Side-chain replacements in a nanobody directed at an archaeal GON domain-containing protein

The target is a GON domain-containing protein from Archaea, and the sequence used here may represent a single domain of it.

Target sequence: MKGFSENLIAPCGMNCGICLGFFGYTMSGKKRKSRCIGCNPSGKSCAHLKKFCKKLLKNEIEYCYECSDFPCKQLQKLDSSYRKRYDMSMIENLEYIRDNGMEKFLKNQEEKYKCPKCLGILCVHNGRCYNCNP

Starting nanobody (VHH) sequence: EVQLVESGGGVVQPGGSLRLSCAASGFTYSIFQEYWYRQAAGIERELIASIFRDGGIDYADSVKGRFTISRDNSENTMYLQMNSLRAEDTGLYYCVKVIRPRGSTLPAYEVWGQGTLVTVSS

Structure prediction before any mutation:
């Protein structure tokens, strides 16, 4: 419905606005008791890289493209899994933001994940539009 | 215009086995995930088995150890082997694939089959 906001973009390059948890579901398809509200770009809630990256934990960087080691081994591993499973690249997202800015990235994401049948948003994890096919 | 067709459903006694198949037709596409869902009357559909492009496989607890998902890429066909069937396994079984057609710039999206009925009754 509304476009994506910057606070939905995780430090790792994940757009949390297309995530199952943000739509209120588990990977098993059950409704969650509480919806995920996204990963704040200030780094405190990023589930994917938080355990492995002190720079994110200490707020020394906001996004992984700011790191001199970008793209690090942990990010490459996460990216490879998402490319294969979900047809999405965190590294490409981060490069897009670095090269084009956040505003352009958010608009690009809105157009890319628009449901072909309705005004809803496609979920990256299962390709489902929860507006027209919950 | 990808179409998914399930087959292999039927009536079976408790403890019996069935093998479901899901064939895809249409033009060339990339497949990222393949699922089996089931739905009993009056109940929300349940994701029971998943197979991912990287070969990862997941099962719902309700079927783990009894059901096996597999695929034959040469025939573009996915299977669900269902063993030790129980009355609570009765329902309409759907295959689902998340695909991106060749040449598409849009992200992958899900396609559903029509379903095949499985009835487990004594």
């Amino acid at each position: 419905m509304k476009g994506f906001s910057e606070n939905l973009i995780a430090p790792c390059g994940m757009n949390c606005g297309i995530c199952l948890g943000f739509f209120g579901y588990t990977m098993s398809g059950k409704k969650r008791k509480s919806r995920c509200i996204g990963c704040n770009p200030s780094g405190k809630s990023c589930a994917h890289l938080k355990k492995f990256c002190k720079k994110l934990l200490k707020n020394e960087i906001e996004y992984c493209y700011e790191c001199s080691d970008f793209p690090c081994k942990q990010l490459q591993k996460l990216d490879s899994s998402y490319r294969k499973r979900y047809d999405m690249s965190m590294i490409e997202n981060l490069e897009y933001i670095r090269d084009n800015g956040m505003e352009k990235f958010l608009k690009n994401q809105e157009e890319k994940y628009k449901c072909p049948k309705c005004l809803g948003i496609l979920c990256v994890h299962n390709g489902r539009c929860y507006n027209c096919n919950p | 215009e990808v179409q998914l067709v399930e087959s292999g459903g039927g009536v079976v006694q408790p403890g019996g086995s069935l093998r479901l198949s899901c064939a895809a037709s249409g033009f060339t596409y990339s497949i990222f995930q393949e699922y089996w869902y089931r739905q009993a009357a009056g109940i929300e559909r349940e994701l029971i088995a998943s197979i991912f492009r990287d070969g990862g496989i997941d099962y719902a607890d309700s079927v783990k150890g009894r059901f096996t998902i597999s695929r034959d890429n040469s025939e573009n066909t996915m299977y669900l082997q269902m063993n030790s069937l129980r009355a609570e396994d009765t329902g309409l079984y759907y295959c689902v694939k998340v695909i991106r057609p060749r040449g598409s710039t849009l992200p992958a999206y899900e396609v559903w089959g029509q379903g095949t009925l499985v009835t487990v009754s004594s």

The site on the target comprises the helical segments Arg83 to Tyr86 and Glu111 to Tyr113, together with loop residues that include Asp87, Lys114, Leu122 and His125 to Arg128. Residues are numbered sequentially along each chain, without an antibody numbering scheme. All structures and binding effects described here are predicted by computation, and none has been measured. Each variant is built on and compared with the template, the best design up to that point, which is initially the starting nanobody.

1. The replacement p.Asp54Gly removes a CDR2 side chain that lies against target Lys84 and Arg85 and forms a salt bridge with the latter. Predicted affinity is much lower. No reliable pose is obtained, but the loss of a negative charge beside Arg85 is a likely cause.

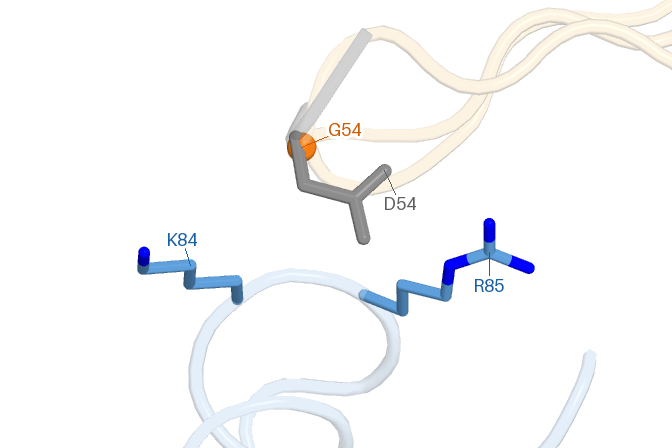
Close-up of p.Asp54Gly laid onto the template's pose near target Lys84 and Arg85, with the old side chain in gray, the new one in orange and target residues in blue. Here and below, any dashes link polar atoms that lie close in one sampled model; the text follows the consensus of the predictions, so the two can differ.

2. In p.Phe52Leu + p.Pro107Glu, the original CDR2 phenylalanine rests on target Arg85, and the CDR3 proline on target Lys112 and Tyr113. The pair is predicted to impair binding. The variant cannot be placed with confidence, and the cost could come from losing an aromatic face against arginine, from the new CDR3 charge, or from both.

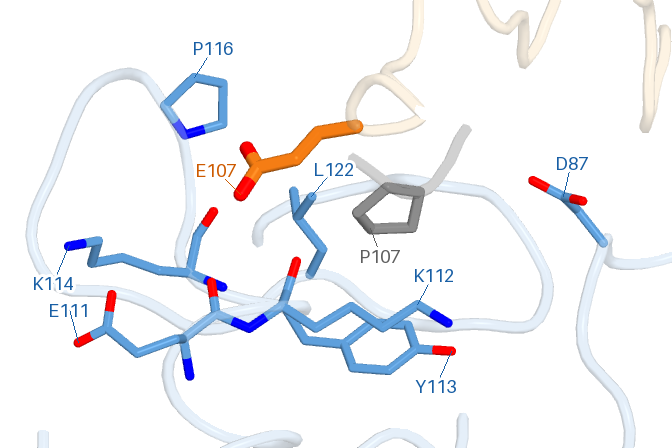
The replacement p.Pro107Glu on the template's pose, with target Asp87, Lys112, Tyr113 and Lys114.

3. The variant p.Phe52Tyr adds a hydroxyl to the ring that contacts target Arg85. It is predicted to be neutral, and the template is retained. Tyrosine meets Arg85 as phenylalanine does, suggesting that the ring supplies the contact and the hydroxyl adds little.

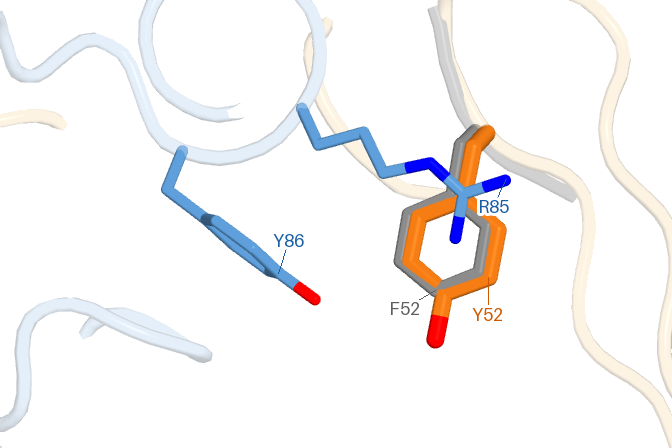
The replacement p.Phe52Tyr beside target Arg85 and Tyr86.

4. With p.Arg100Asp, the charge is reversed at a CDR3 residue that packs against target Asp87 and forms a salt bridge with it. This is predicted to destabilize the complex severely. The new contacts are uncertain, although repulsion between neighboring carboxylates would plausibly compound the loss of the ion pair.

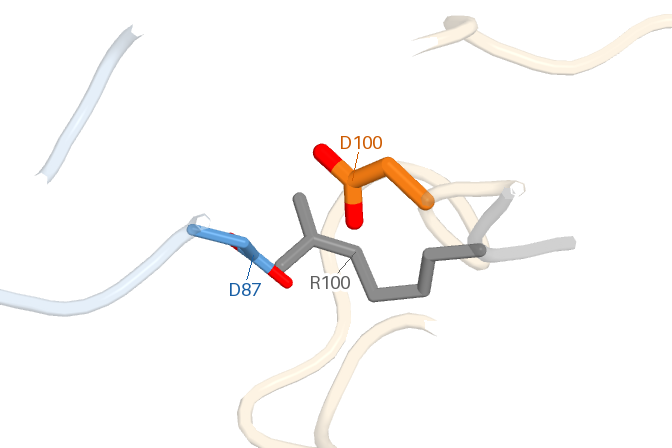
The replacement p.Arg100Asp on the template's pose, with target Asp87.

5. The combination p.Asp54Glu + p.Ala108Arg lengthens the acid paired with target Arg85 and enlarges a CDR3 alanine that only grazes target Asp87 and Gly127. Predicted affinity is lower, and no dependable pose emerges. Glutamate may position its charge less well, or arginine may crowd the interface, but the effects cannot be separated.

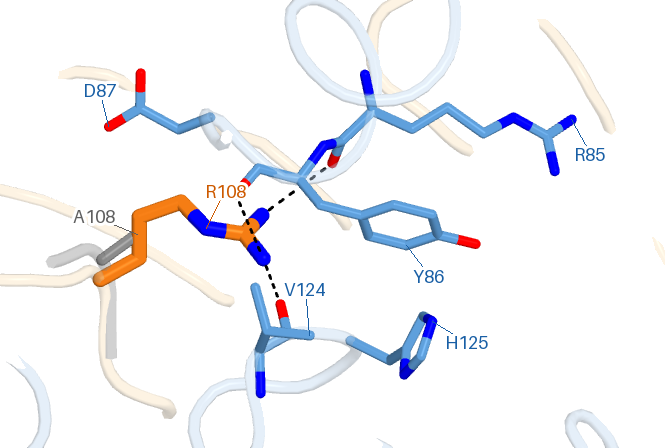
The replacement p.Ala108Arg with target Arg85, Tyr86, Asp87, Val124 and His125.

6. In p.Asp54Gly + p.Pro107Leu, the aspartate bridging to target Arg85 is exchanged along with the proline that touches target Lys112 and Tyr113. The combination is expected to hurt binding greatly, and its geometry is unresolved. Because p.Asp54Gly alone carries a large predicted penalty, little can be inferred about the leucine.

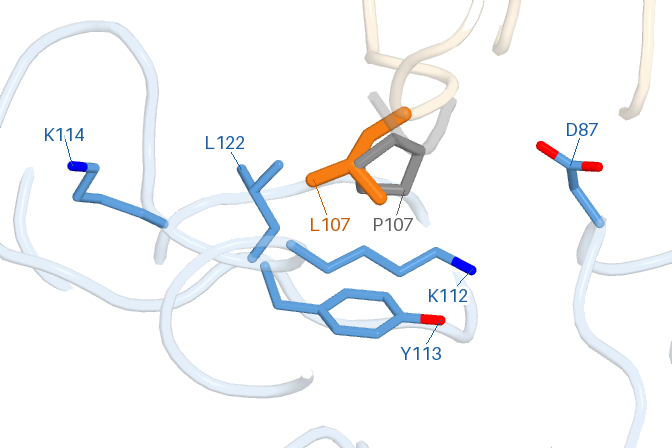
The replacement p.Pro107Leu on the template's pose, with target Lys112, Tyr113, Lys114 and Leu122.

7. The replacement p.Phe32Tyr alters a CDR1 ring seated against target Arg85 and Asp87. It is predicted to be strongly deleterious, in contrast to the same exchange at binder position 52. Without a trustworthy pose the reason is tentative, but this site may lack room or a hydrogen-bonding partner for the hydroxyl.

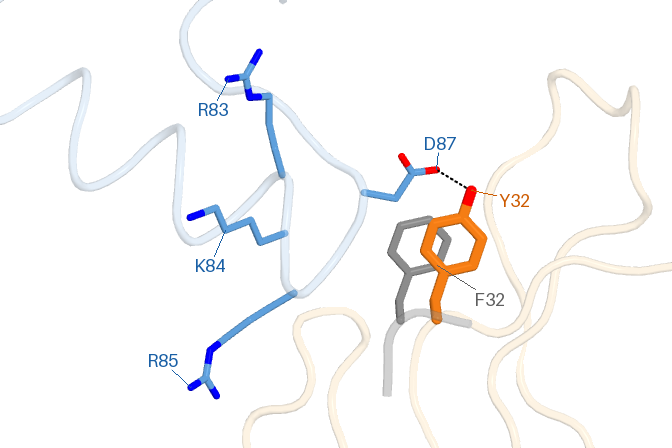
The replacement p.Phe32Tyr with target Arg83, Lys84, Arg85 and Asp87.

8. The variant p.Arg100Gly deletes the side chain that pairs with target Asp87. Predicted affinity is far lower, with no well-defined binding mode. Since glycine introduces no repelling charge, loss of the arginine itself probably matters in both variants at this position, although added loop flexibility may contribute here.

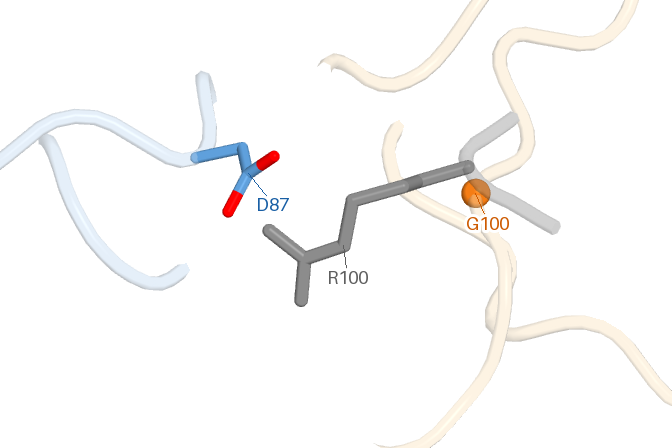
The replacement p.Arg100Gly on the template's pose, with target Asp87.

9. In p.Phe32Asn + p.Leu106Glu, polar residues take the place of the ring on target Arg85 and Asp87 and of a CDR3 leucine in marginal contact with target Lys112. Together they are predicted to impair binding severely. The modelled arrangement is unreliable. Lost aromatic packing is a reasonable explanation, but the glutamate may share responsibility.

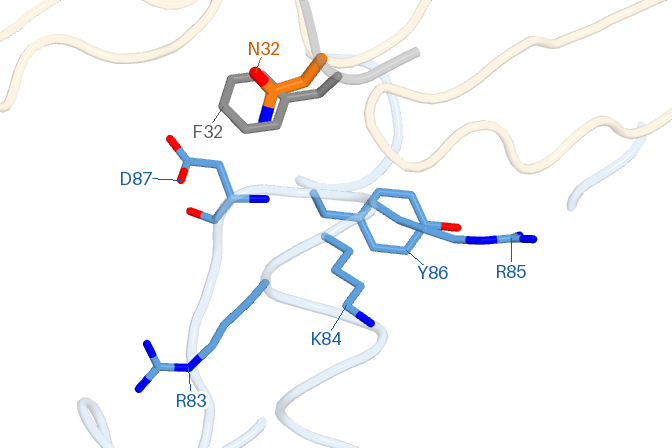
The replacement p.Phe32Asn with target residues Arg83 to Asp87.

10. With p.Val98Glu, an acid replaces a compact CDR3 side chain that sits against target Asn126. The change is expected to hurt considerably. No pose is secure enough to interpret, though a longer, charged group might be hard to fit and costly to desolvate here.

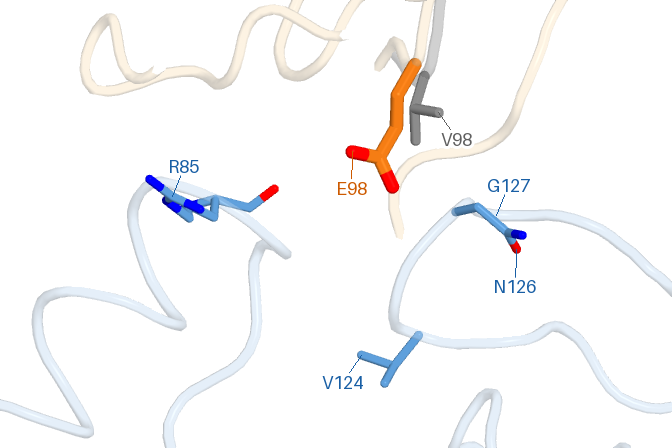
The replacement p.Val98Glu on the template's pose, with target Arg85, Val124, Asn126 and Gly127.

11. The replacement p.Gly56Asp adds a side chain at a CDR2 position that scarcely reaches target Arg85. Predicted affinity is much higher, and this variant becomes the template. Binder Asp56 packs against Arg85 and forms a salt bridge with it. The gain probably arises because the broad guanidinium group of arginine can engage another carboxylate alongside binder Asp54.

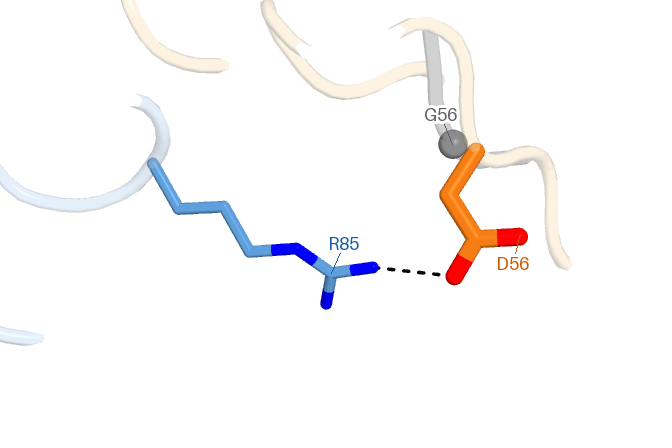
The replacement p.Gly56Asp beside target Arg85.

12. The combination p.Asp56Glu + p.Pro107Gln extends the acid now paired with target Arg85 and exchanges the proline on target Lys112 and Tyr113. It is predicted to improve binding, and both replacements are carried forward. Glu56 keeps the salt bridge. Gln107 lies against Tyr113 and hydrogen-bonds to it and to the backbone of target Tyr86, while its main chain bonds to that of Lys112. Nearby, binder Ala108 gains packing and a backbone hydrogen bond with target Asp87, and binder Tyr109 meets target Leu122. Removing proline, which lacks an amide hydrogen, may let CDR3 settle more closely, but neither replacement is tested alone.

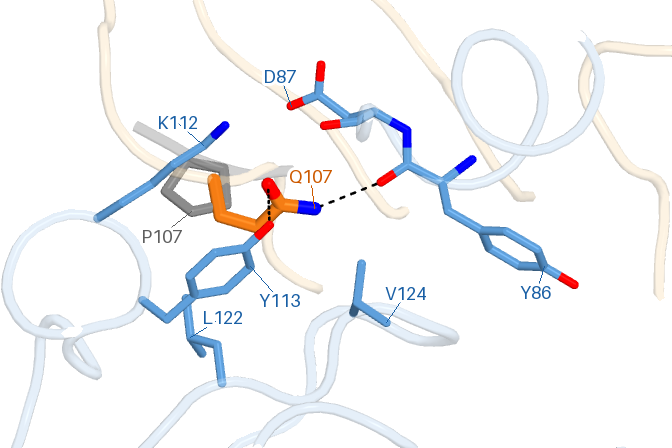
The replacement p.Pro107Gln with target Tyr86, Asp87, Lys112, Tyr113 and Leu122.

13. In p.Gln107Gly + p.Ala108Pro, the outgoing glutamine bonds to target Tyr86, Lys112 and Tyr113, and the alanine engages target Asp87. The pair is predicted to stabilize the complex and enters the template. Gly107 retains only the main-chain bond to Lys112, and Pro108 rests on Asp87 without alanine's hydrogen bond. Binder Leu47 and Leu106 gain contact with target Ser28 and Lys114, respectively. Binder Gln33 loses a bond to the backbone of target His125, and Arg100 loses its packing against Asp87 while keeping the salt bridge. These contacts do not clearly explain the gain; glycine followed by proline may favor a loop shape that suits the site.

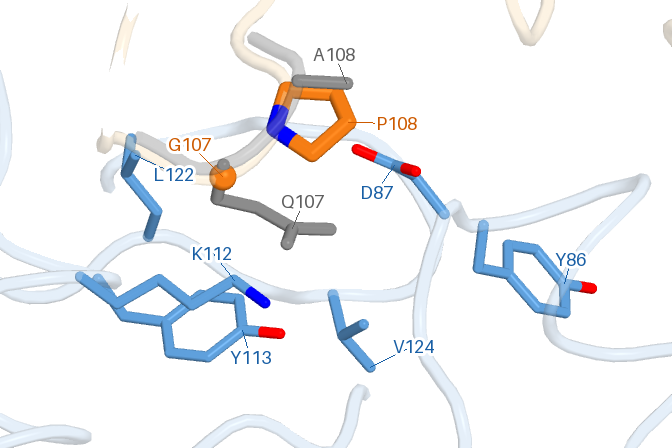
The replacements p.Gln107Gly + p.Ala108Pro with target Tyr86, Asp87, Lys112 and Tyr113.

14. The variant p.Phe32Arg puts a flexible cation in place of the ring against target Arg85 and Asp87. It is predicted to be highly deleterious. Arg32 nevertheless contacts target Arg85 to Asp87 and hydrogen-bonds to the target backbone at Arg85, Tyr86, Val124 and His125. Its binder neighbors rearrange: Gln33 switches its bond from Arg85 to His125, Arg53 trades packing on target Lys84 for a bond to its backbone and a salt bridge with Asp87, and Asp54 loses packing against Arg85. The new bonds presumably fail to repay the burial of a charge and the loss of phenylalanine's fit.

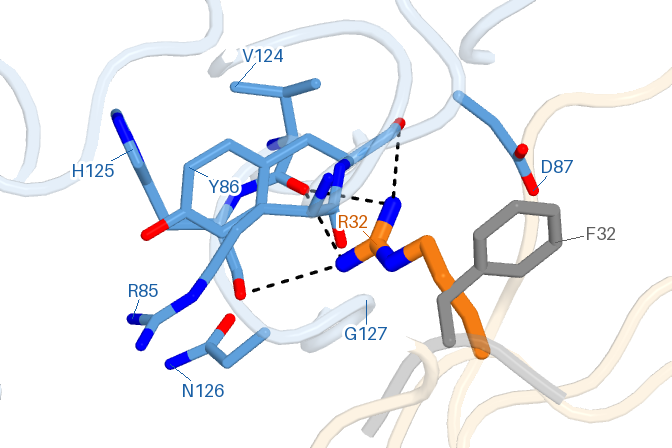
The replacement p.Phe32Arg with target Arg85 to Asp87 and Val124 to Gly127.

15. With p.Pro108His, an imidazole side chain replaces the proline ring resting on target Asp87. Predicted affinity is much lower, so the template stands. His108 contacts target Tyr86 and bonds to the backbone there and at target Val124, and binder Gln33 regains its bond to target His125. However, binder Phe32 and Glu56 lose packing against target Arg85, as does Arg53 against target Lys84. The larger residue may displace the neighboring loops while also releasing proline's constraint on CDR3.

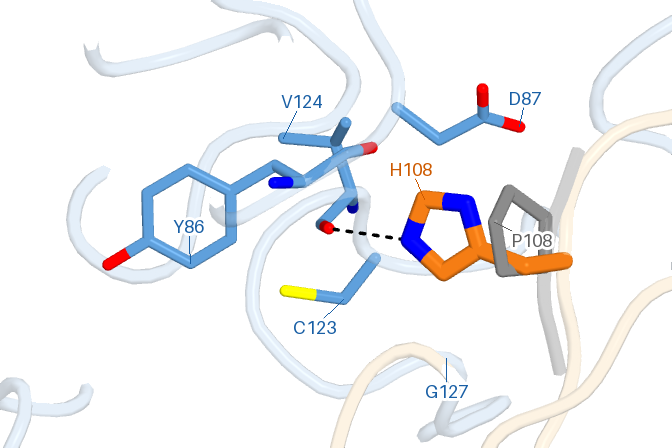
The replacement p.Pro108His with target Tyr86, Asp87, Cys123, Val124 and Gly127.

The best-ranked design is variant 13, which differs from the start by p.Gly56Glu + p.Pro107Gly + p.Ala108Pro. Its predicted affinity is much higher than that of the starting nanobody, and its interface is modelled with confidence.

Final nanobody sequence: EVQLVESGGGVVQPGGSLRLSCAASGFTYSIFQEYWYRQAAGIERELIASIFRDGEIDYADSVKGRFTISRDNSENTMYLQMNSLRAEDTGLYYCVKVIRPRGSTLGPYEVWGQGTLVTVSS

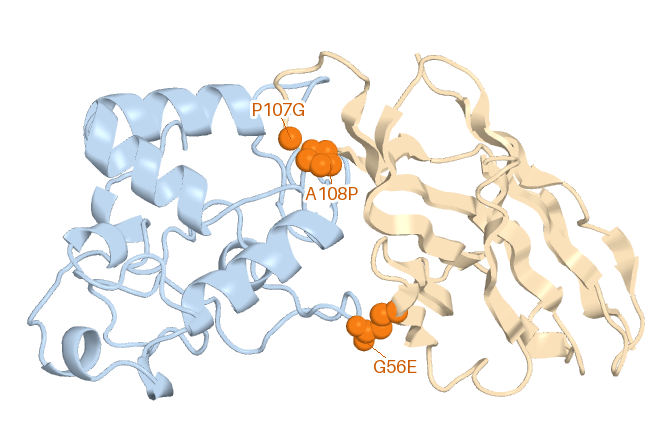
The whole final complex, with the target in pale blue, the binder in pale orange and the side chains that differ from the start as orange spheres.

The predictions favor a binder organized around target Arg85 and Asp87. Arg85 is best served by acids at binder positions 54 and 56, aspartate at the former and aspartate or glutamate at the latter, with phenylalanine or tyrosine alongside at 52. Asp87 calls for arginine at binder position 100, and phenylalanine at 32 lies against both target residues. In CDR3, the preferred Gly107 and Pro108 combine a main-chain bond to target Lys112 with compact packing on Asp87, while Val98 covers target Asn126. Binder Tyr37 and Glu110 engage target Arg128 in both the starting and final models, although their contribution is untested.

The predictions argue against removing the charge at binder position 54 or 100, placing glutamate at 98, introducing a bulky residue at 108, or making position 32 more polar, even by a hydroxyl. Additional hydrogen bonds are not expected to help when they come at the expense of the packing around target Arg85.